The target is a pentapeptide repeat protein from Coleofasciculaceae.

Target sequence: MTAEELLQRYAAGQRDFQCVNLSNEVLSWADLTGANFSGANLSGVILNWANLSQVKLRCANLSNSDLNWANLERADLQGANLSGAEVSAANLKEADWSGAIMPDGTILSEHNDSQDCRFLSWLVRFFRQENKYDF

Starting minibinder sequence: SKREIREAFVFALDRIMFRLMKEAIKIIRKNFGGKEAEEKIMEVAKFLQSIGIKLAKEFLKKLNA

The two are predicted to dock like this:
Amino acid sequence: MTAEELLQRYAAGQRDFQCVNLSNEVLSWADLTGANFSGANLSGVILNWANLSQVKLRCANLSNSDLNWANLERADLQGANLSGAEVSAANLKEADWSGAIMPDGTILSEHNDSQDCRFLSWLVRFFRQENKYDF
Amino acid sequence: SKREIREAFVFALDRIMFRLMKEAIKIIRKNFGGKEAEEKIMEVAKFLQSIGIKLAKEFLKKLNA
């Protein structure tokens, strides 16, 4: 499935995208609120600034994805693979990532209230990315 | 192609929002400290996200009309 097909189906009211393959697709700035991506392959997907509030991502593969500035408020990330993902500036308020593989490859068994520390670390990396966005 | 046009726009939007967010962070950190500054940065980011999502959606509507 391409990003364009996904966005078209979502705009048409579809919310069930379980087990779809969207690896390496560009979904920056997408509104995907409430979509179900459980079991989906989202490896390498670019979701920066996307609205993913209340999405279901149970056991989804998000390895090496870009989720910077994404809204994941109340998302279900249980058992998701976030290894190598960029999540430091993501809004994870009330998200459930129990049993997820974290960006560093460790498994987080409970809620992580130290989001502020990850934000500061991301802020340093954010300013170092100036050359990435220069023409 | 429609794919190329969409991707070009969202990458341009990323660059513009990066520059806006960089300047906003400088202003906020000059005027606020610690946890308060972080909260304000996240509030501005939420605002810019809502605008950027709307812009991306409306841009494609205008091109496909």

All structures and binding effects described here were predicted by computation, and none was measured.

The first design, M21D, was expected to hurt binding severely. In the starting binder, M21 of helix 1 lay against the target's W69 and F126, and with aspartate there the model could not place the binder reliably. A short, charged side chain probably could not cover these rings or repay the cost of shedding its water.

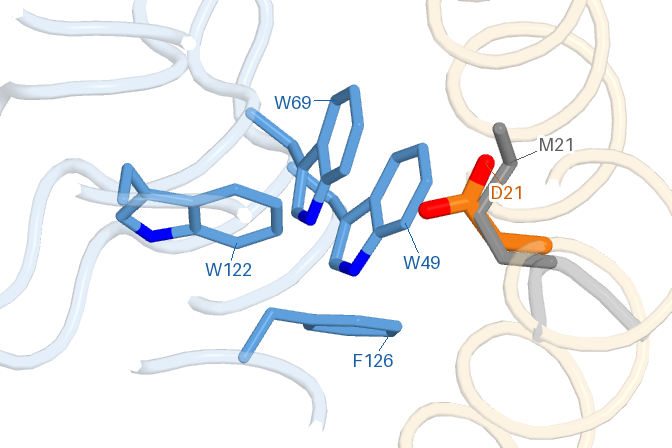
M21D overlaid on the earlier pose near target W49, W69, W122 and F126, with the old side chain gray, the new one orange and target residues blue. Dashes in these pictures mark polar contacts in a single prediction; the text goes by what most predictions agree on, which may be fewer bonds.

With M17V/M42V, predicted affinity stayed about the same. On helix 1, V17 kept the methionine's contact with target W29 and added W49, while on helix 2, V42 lost its hold on target F119. A few contacts also lapsed elsewhere, including that of binder M21 with target F126. Gains and losses may have canceled, and the starting design remained the running best.

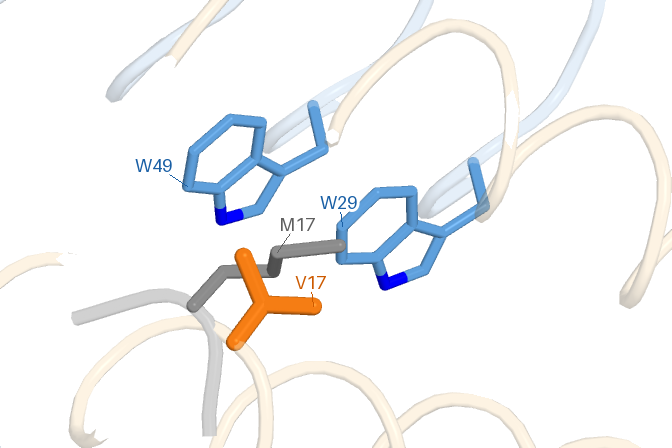
M17V beside target W29 and W49.

V10A/L13E was computed to be highly unfavorable. Both helix 1 residues had rested on target W29, with V10 also touching S28, and the variant had no dependable binding pose. Trimming one nonpolar side chain and charging the other plausibly spoiled the cover over the tryptophan, although their separate effects were unknown.

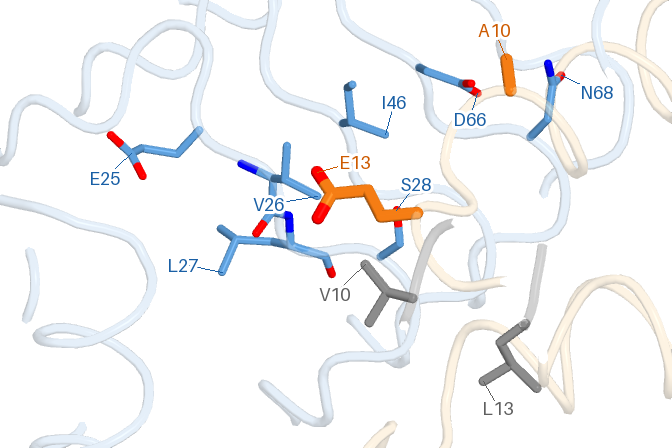
V10A/L13E superimposed on the earlier pose, with target residues including V26, L27, S28 and I46.

R19K made no appreciable difference to predicted binding and was not kept. The arginine on helix 1 had only grazed target F135, and the lysine found no lasting partner. Elsewhere, binder F11 gained target I46, and binder K35 lost its salt bridge to target D116. Exchanging positive residues at the margin of the interface apparently mattered little.

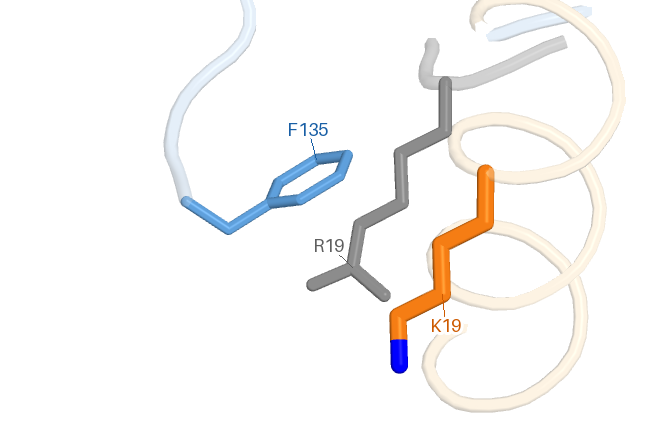
R19K near target F135.

The A45L/Q49F design was far less likely to bind, by the model. On helix 2, A45 had sat against target W49 and W69, while the binder's Q49 lay on W49 and hydrogen-bonded to the target backbone at W49, A50 and W69. No convincing pose emerged for the variant. Phenylalanine cannot make those side-chain hydrogen bonds, and leucine may have been too bulky for the alanine's space.

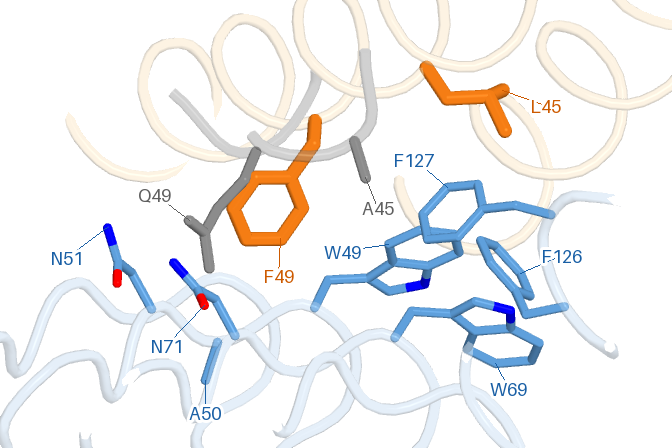
A45L/Q49F with target residues including W49, A50, N51 and W69.

I25V/E38N was predicted to diminish binding sharply. Binder I25, on helix 1, had contacted target L123 and F126, and binder E38, on helix 2, had touched target F119 while lying near the like-charged D116. The variant's placement was uncertain. Any relief from removing that repulsion may have been outweighed by the packing lost when both side chains were shortened.

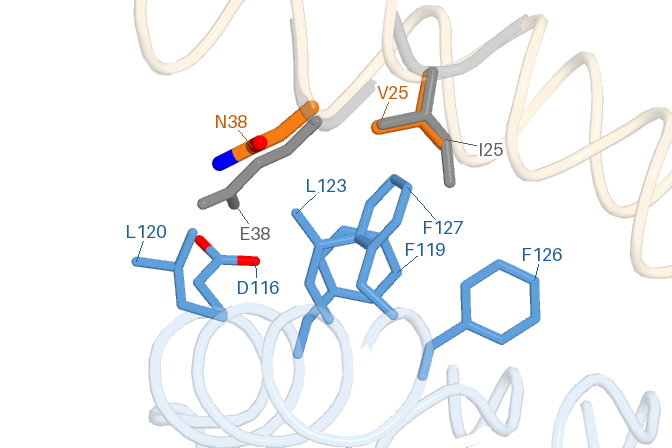
I25V/E38N laid onto the earlier pose near target D116, F119, L123 and F126.

Predicted affinity decreased steeply with F18I/G52A, and the model settled on no trustworthy complex. F18 on helix 1 had nestled against target F126, E130 and Y133, whereas G52 on helix 2 had only brushed target W29. A branched isoleucine might have fitted that site poorly, or the added methyl at position 52 might have crowded the tryptophan. The pair could not distinguish these possibilities.

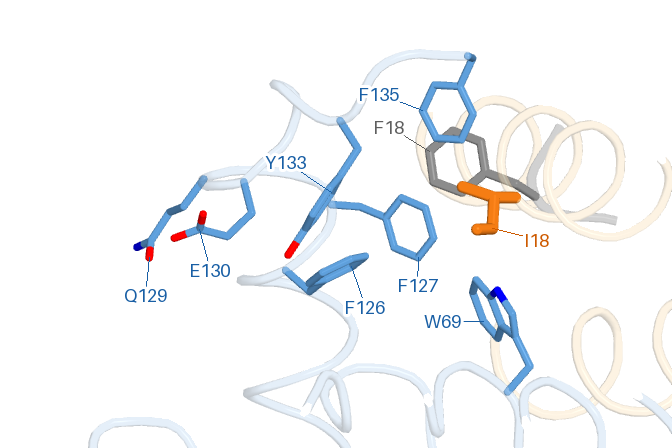
F18I among target residues including F126, E130, Y133 and F135.

R29K/I53M was expected to hurt. Binder R29, on helix 1, had made only glancing contact with target L123, but binder I53, on helix 2, had been seated against target W29, D31 and N51. The variant could not be positioned with confidence. Trading a compact isoleucine for a flexible methionine may have loosened that seat, though the lysine could also have contributed.

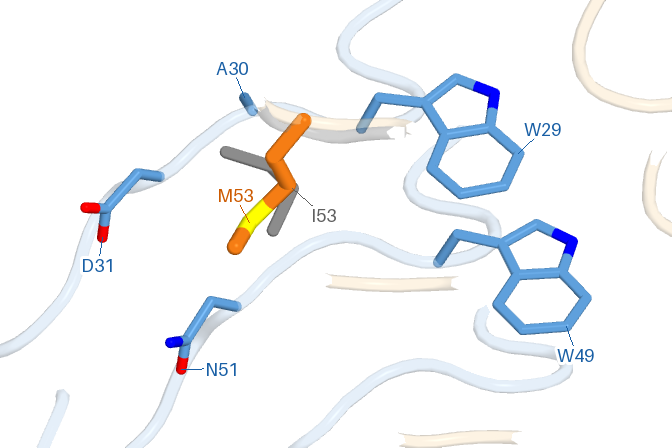
I53M near target W29, D31, W49 and N51.

E7A/L48I was computed to be unfavorable. On helix 1, the alanine removed a like-charge approach to target E4 but also gave up the contact with target V26. On helix 2, I48 pressed against target W29 and W49, which the leucine had scarcely reached. The pose shifted, and binder R15 and F18 lost contacts with target Y133, F126 and E130, so local gains may have come at the expense of the wider fit.

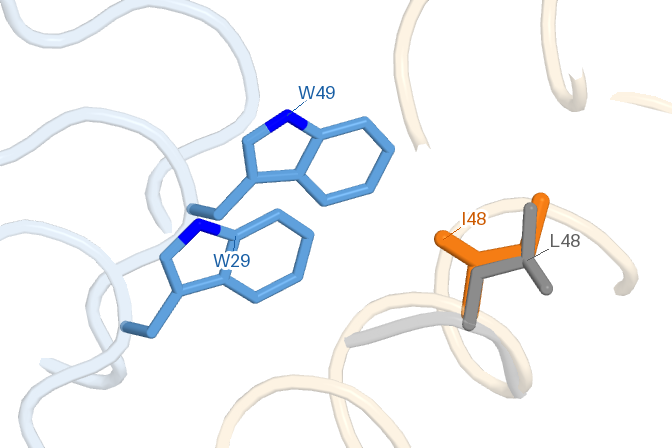
L48I beside target W29 and W49, with the old binder overlaid on the new pose.

D14T/L60F was predicted to boost binding greatly and became the running best. On helix 1, T14 retained the aspartate's hydrogen bond to target W29 and contact with Y133, but not its bond to N48. On helix 2, F60 reached the target's helical residues E4, L7 and Q8, where leucine had made no stable contact. Binder R3 also gained a salt bridge to target E4, and binder F11 reached target I46. A new aromatic anchor and one less charge beside a tryptophan were both plausible benefits.

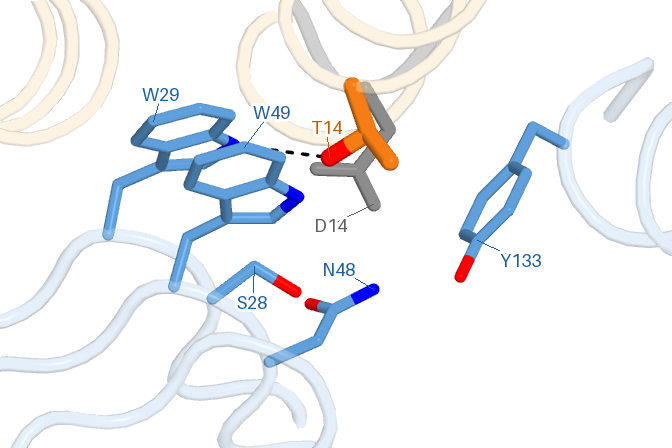
D14T with target S28, W29, N48, W49 and Y133.

When F60D was introduced into that design, predicted affinity decreased. The aspartate kept none of the ring's contacts with target E4, L7 and Q8. Binder R3 lost its bridge to target E4 as well, and binder R6 lost its packing against target E4 and L7. This single substitution supported a role for F60 in holding that end of the interface, although a negative charge near target E4 may have added its own penalty.

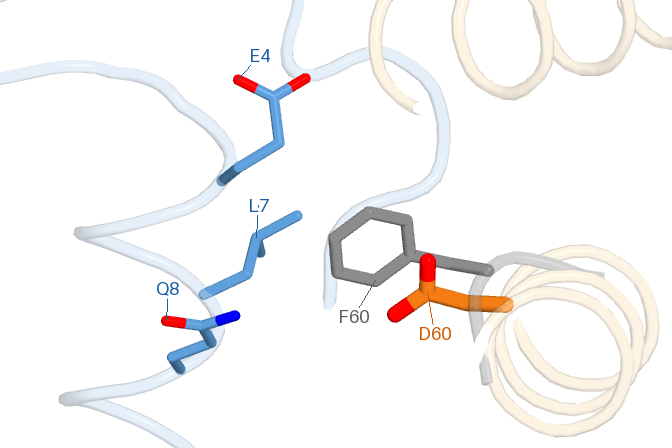
F60D facing target E4, L7 and Q8.

F11W was computed to be roughly neutral and was set aside. The phenylalanine on helix 1 had lain on target V26 and I46, whereas the larger tryptophan met Y133 and F135 instead. It seemed to exchange one hydrophobic patch for another of similar value.

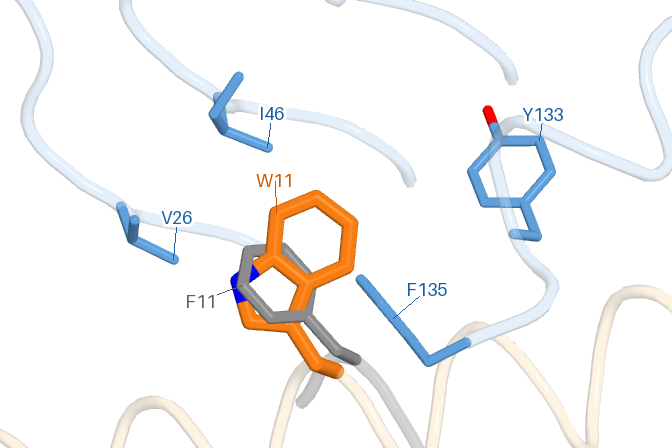
F11W with target V26, I46, Y133 and F135.

By the model, T14S/M42E was less likely to bind than the running best. Binder S14 hydrogen-bonded to target W29 and N48 but lacked the threonine's contact with Y133, and binder E42 made no persistent contact where methionine had met target F119. Salt bridges from binder R3 to target E4 and from binder K22 to target E130 also disappeared. The extra hydrogen bond apparently did not make up for these losses.

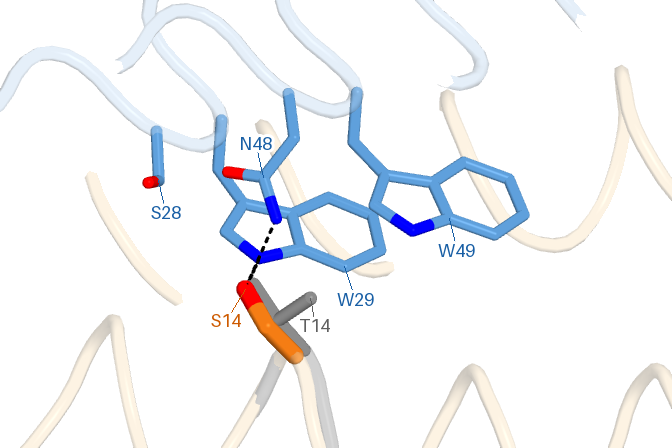
T14S near target S28, W29, N48 and W49, with the old binder superimposed on the new pose.

R3K/K35E was expected to help, and it replaced the running best. K3 on helix 1 preserved the arginine's salt bridges to target E4 and E25, while position 35 on helix 2 had no regular target partner before or after. The local contacts therefore did not explain the gain. Farther away, binder I25 picked up target W69 and Y133, binder T14 left Y133, and binder F18 left target F126 and E130, suggesting a rearrangement around the target's C-terminal region.

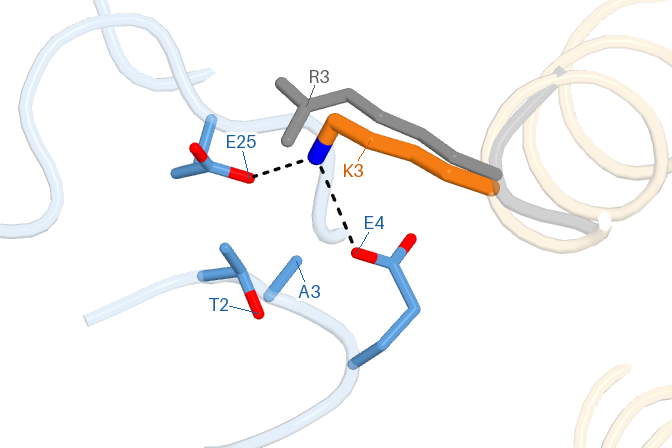
R3K beside target T2, A3, E4 and E25, with the old binder laid onto the new pose.

Predicted affinity increased with F18D, which was carried forward. By this stage the phenylalanine on helix 1 rested only on target F135, and the aspartate instead hydrogen-bonded to target W49. Binder M17 also gained W49, and binder M42 reached target N91. A tryptophan ring offers an NH donor as well as a nonpolar face, so a well-placed acceptor probably suited this spot. The isoleucine tried earlier could not have made that bond, though it had been tested in a different background and alongside G52A.

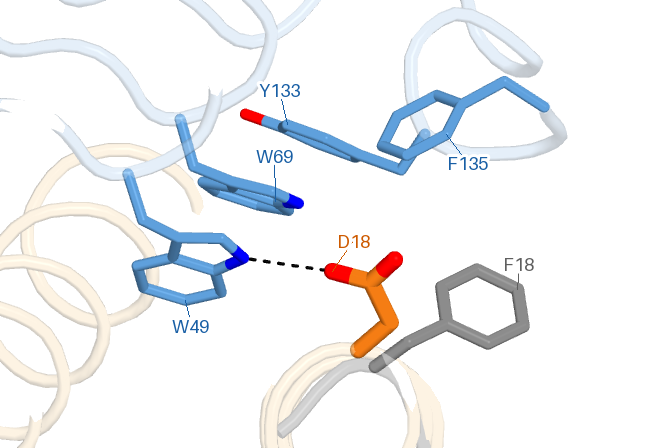
F18D with target W49, W69, Y133 and F135.

F11L/I41T was expected neither to help nor to hurt, and the running best stood. Binder L11 kept target V26 but lost I46, while T41 on helix 2 kept target Y133 but lost W69. New contacts may have compensated: a hydrogen bond from the backbone of binder V10 to target W29, and packing of binder T14 against target N48.

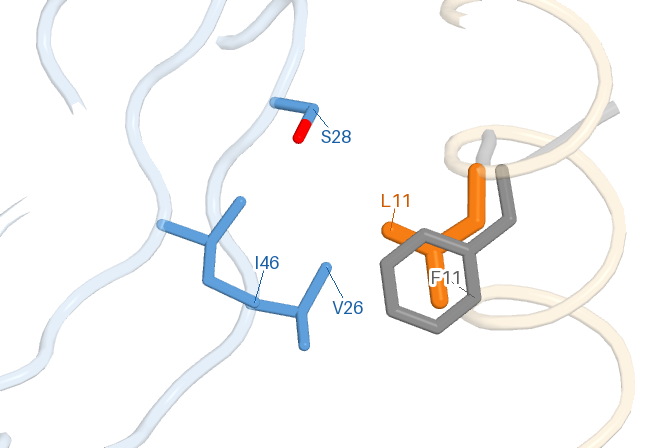
F11L near target V26, S28 and I46.

R6W/I25S was computed to be strongly unfavorable. On helix 1, R6 had formed a salt bridge with target E4, hydrogen-bonded to the backbone of target V26 and leaned on E4 and L7; tryptophan retained only the L7 contact. Binder S25 lost the isoleucine's packing on target W69 and Y133, and binder K3 lost its bridges to target E4 and E25. Weakening both ends of the helix probably accounted for the large drop, but neither substitution was tested alone.

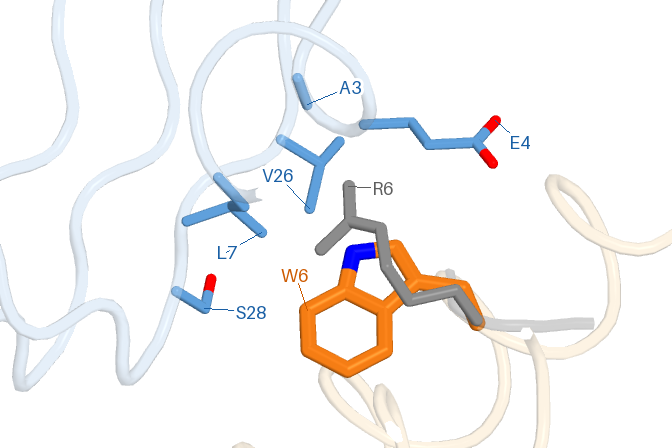
R6W with target A3, E4, L7, V26 and S28.

The best design overall carried R3K/D14T/F18D/K35E/L60F. It had a confidently modeled interface and was far more likely to bind than the starting design, by the model.

Its sequence was: SKKEIREAFVFALTRIMDRLMKEAIKIIRKNFGGEEAEEKIMEVAKFLQSIGIKLAKEFFKKLNA

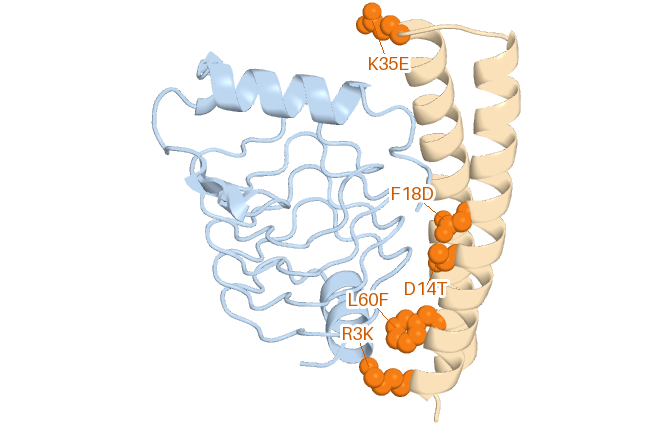
The whole final complex, with the target pale blue, the binder pale orange and the side chains that differ from the start shown as orange spheres.

Taken together, the predictions favored nonpolar cover over the target's loop tryptophans W29, W49 and W69. Binder V10, L13, M17 and I53 covered W29, and binder M21, I25, a small A45 and L48 lay over W49 and W69. Polar side chains suited this surface where they had a hydrogen-bond partner: binder T14 with target W29, binder D18 with target W49, and binder Q49 with the target backbone. Near the target's N-terminus, the favored arrangement was an aromatic residue at binder position 60 against target E4, L7 and Q8, with positive residues at binder positions 3 and 6 meeting the acidic patch of target E4 and E25. Binder K57 and E38 added salt bridges to target D31 and K132. Binder position 11 tolerated several hydrophobic side chains, and position 19 accepted either arginine or lysine.

The clearest substitutions to avoid were aspartates at binder positions 21 and 60, each predicted to hurt on its own. With less certainty, because the evidence came from pairs, the predictions also argued against shrinking binder V10 or I25, charging L13, enlarging A45, or giving up the hydrogen bonds of R6 and Q49.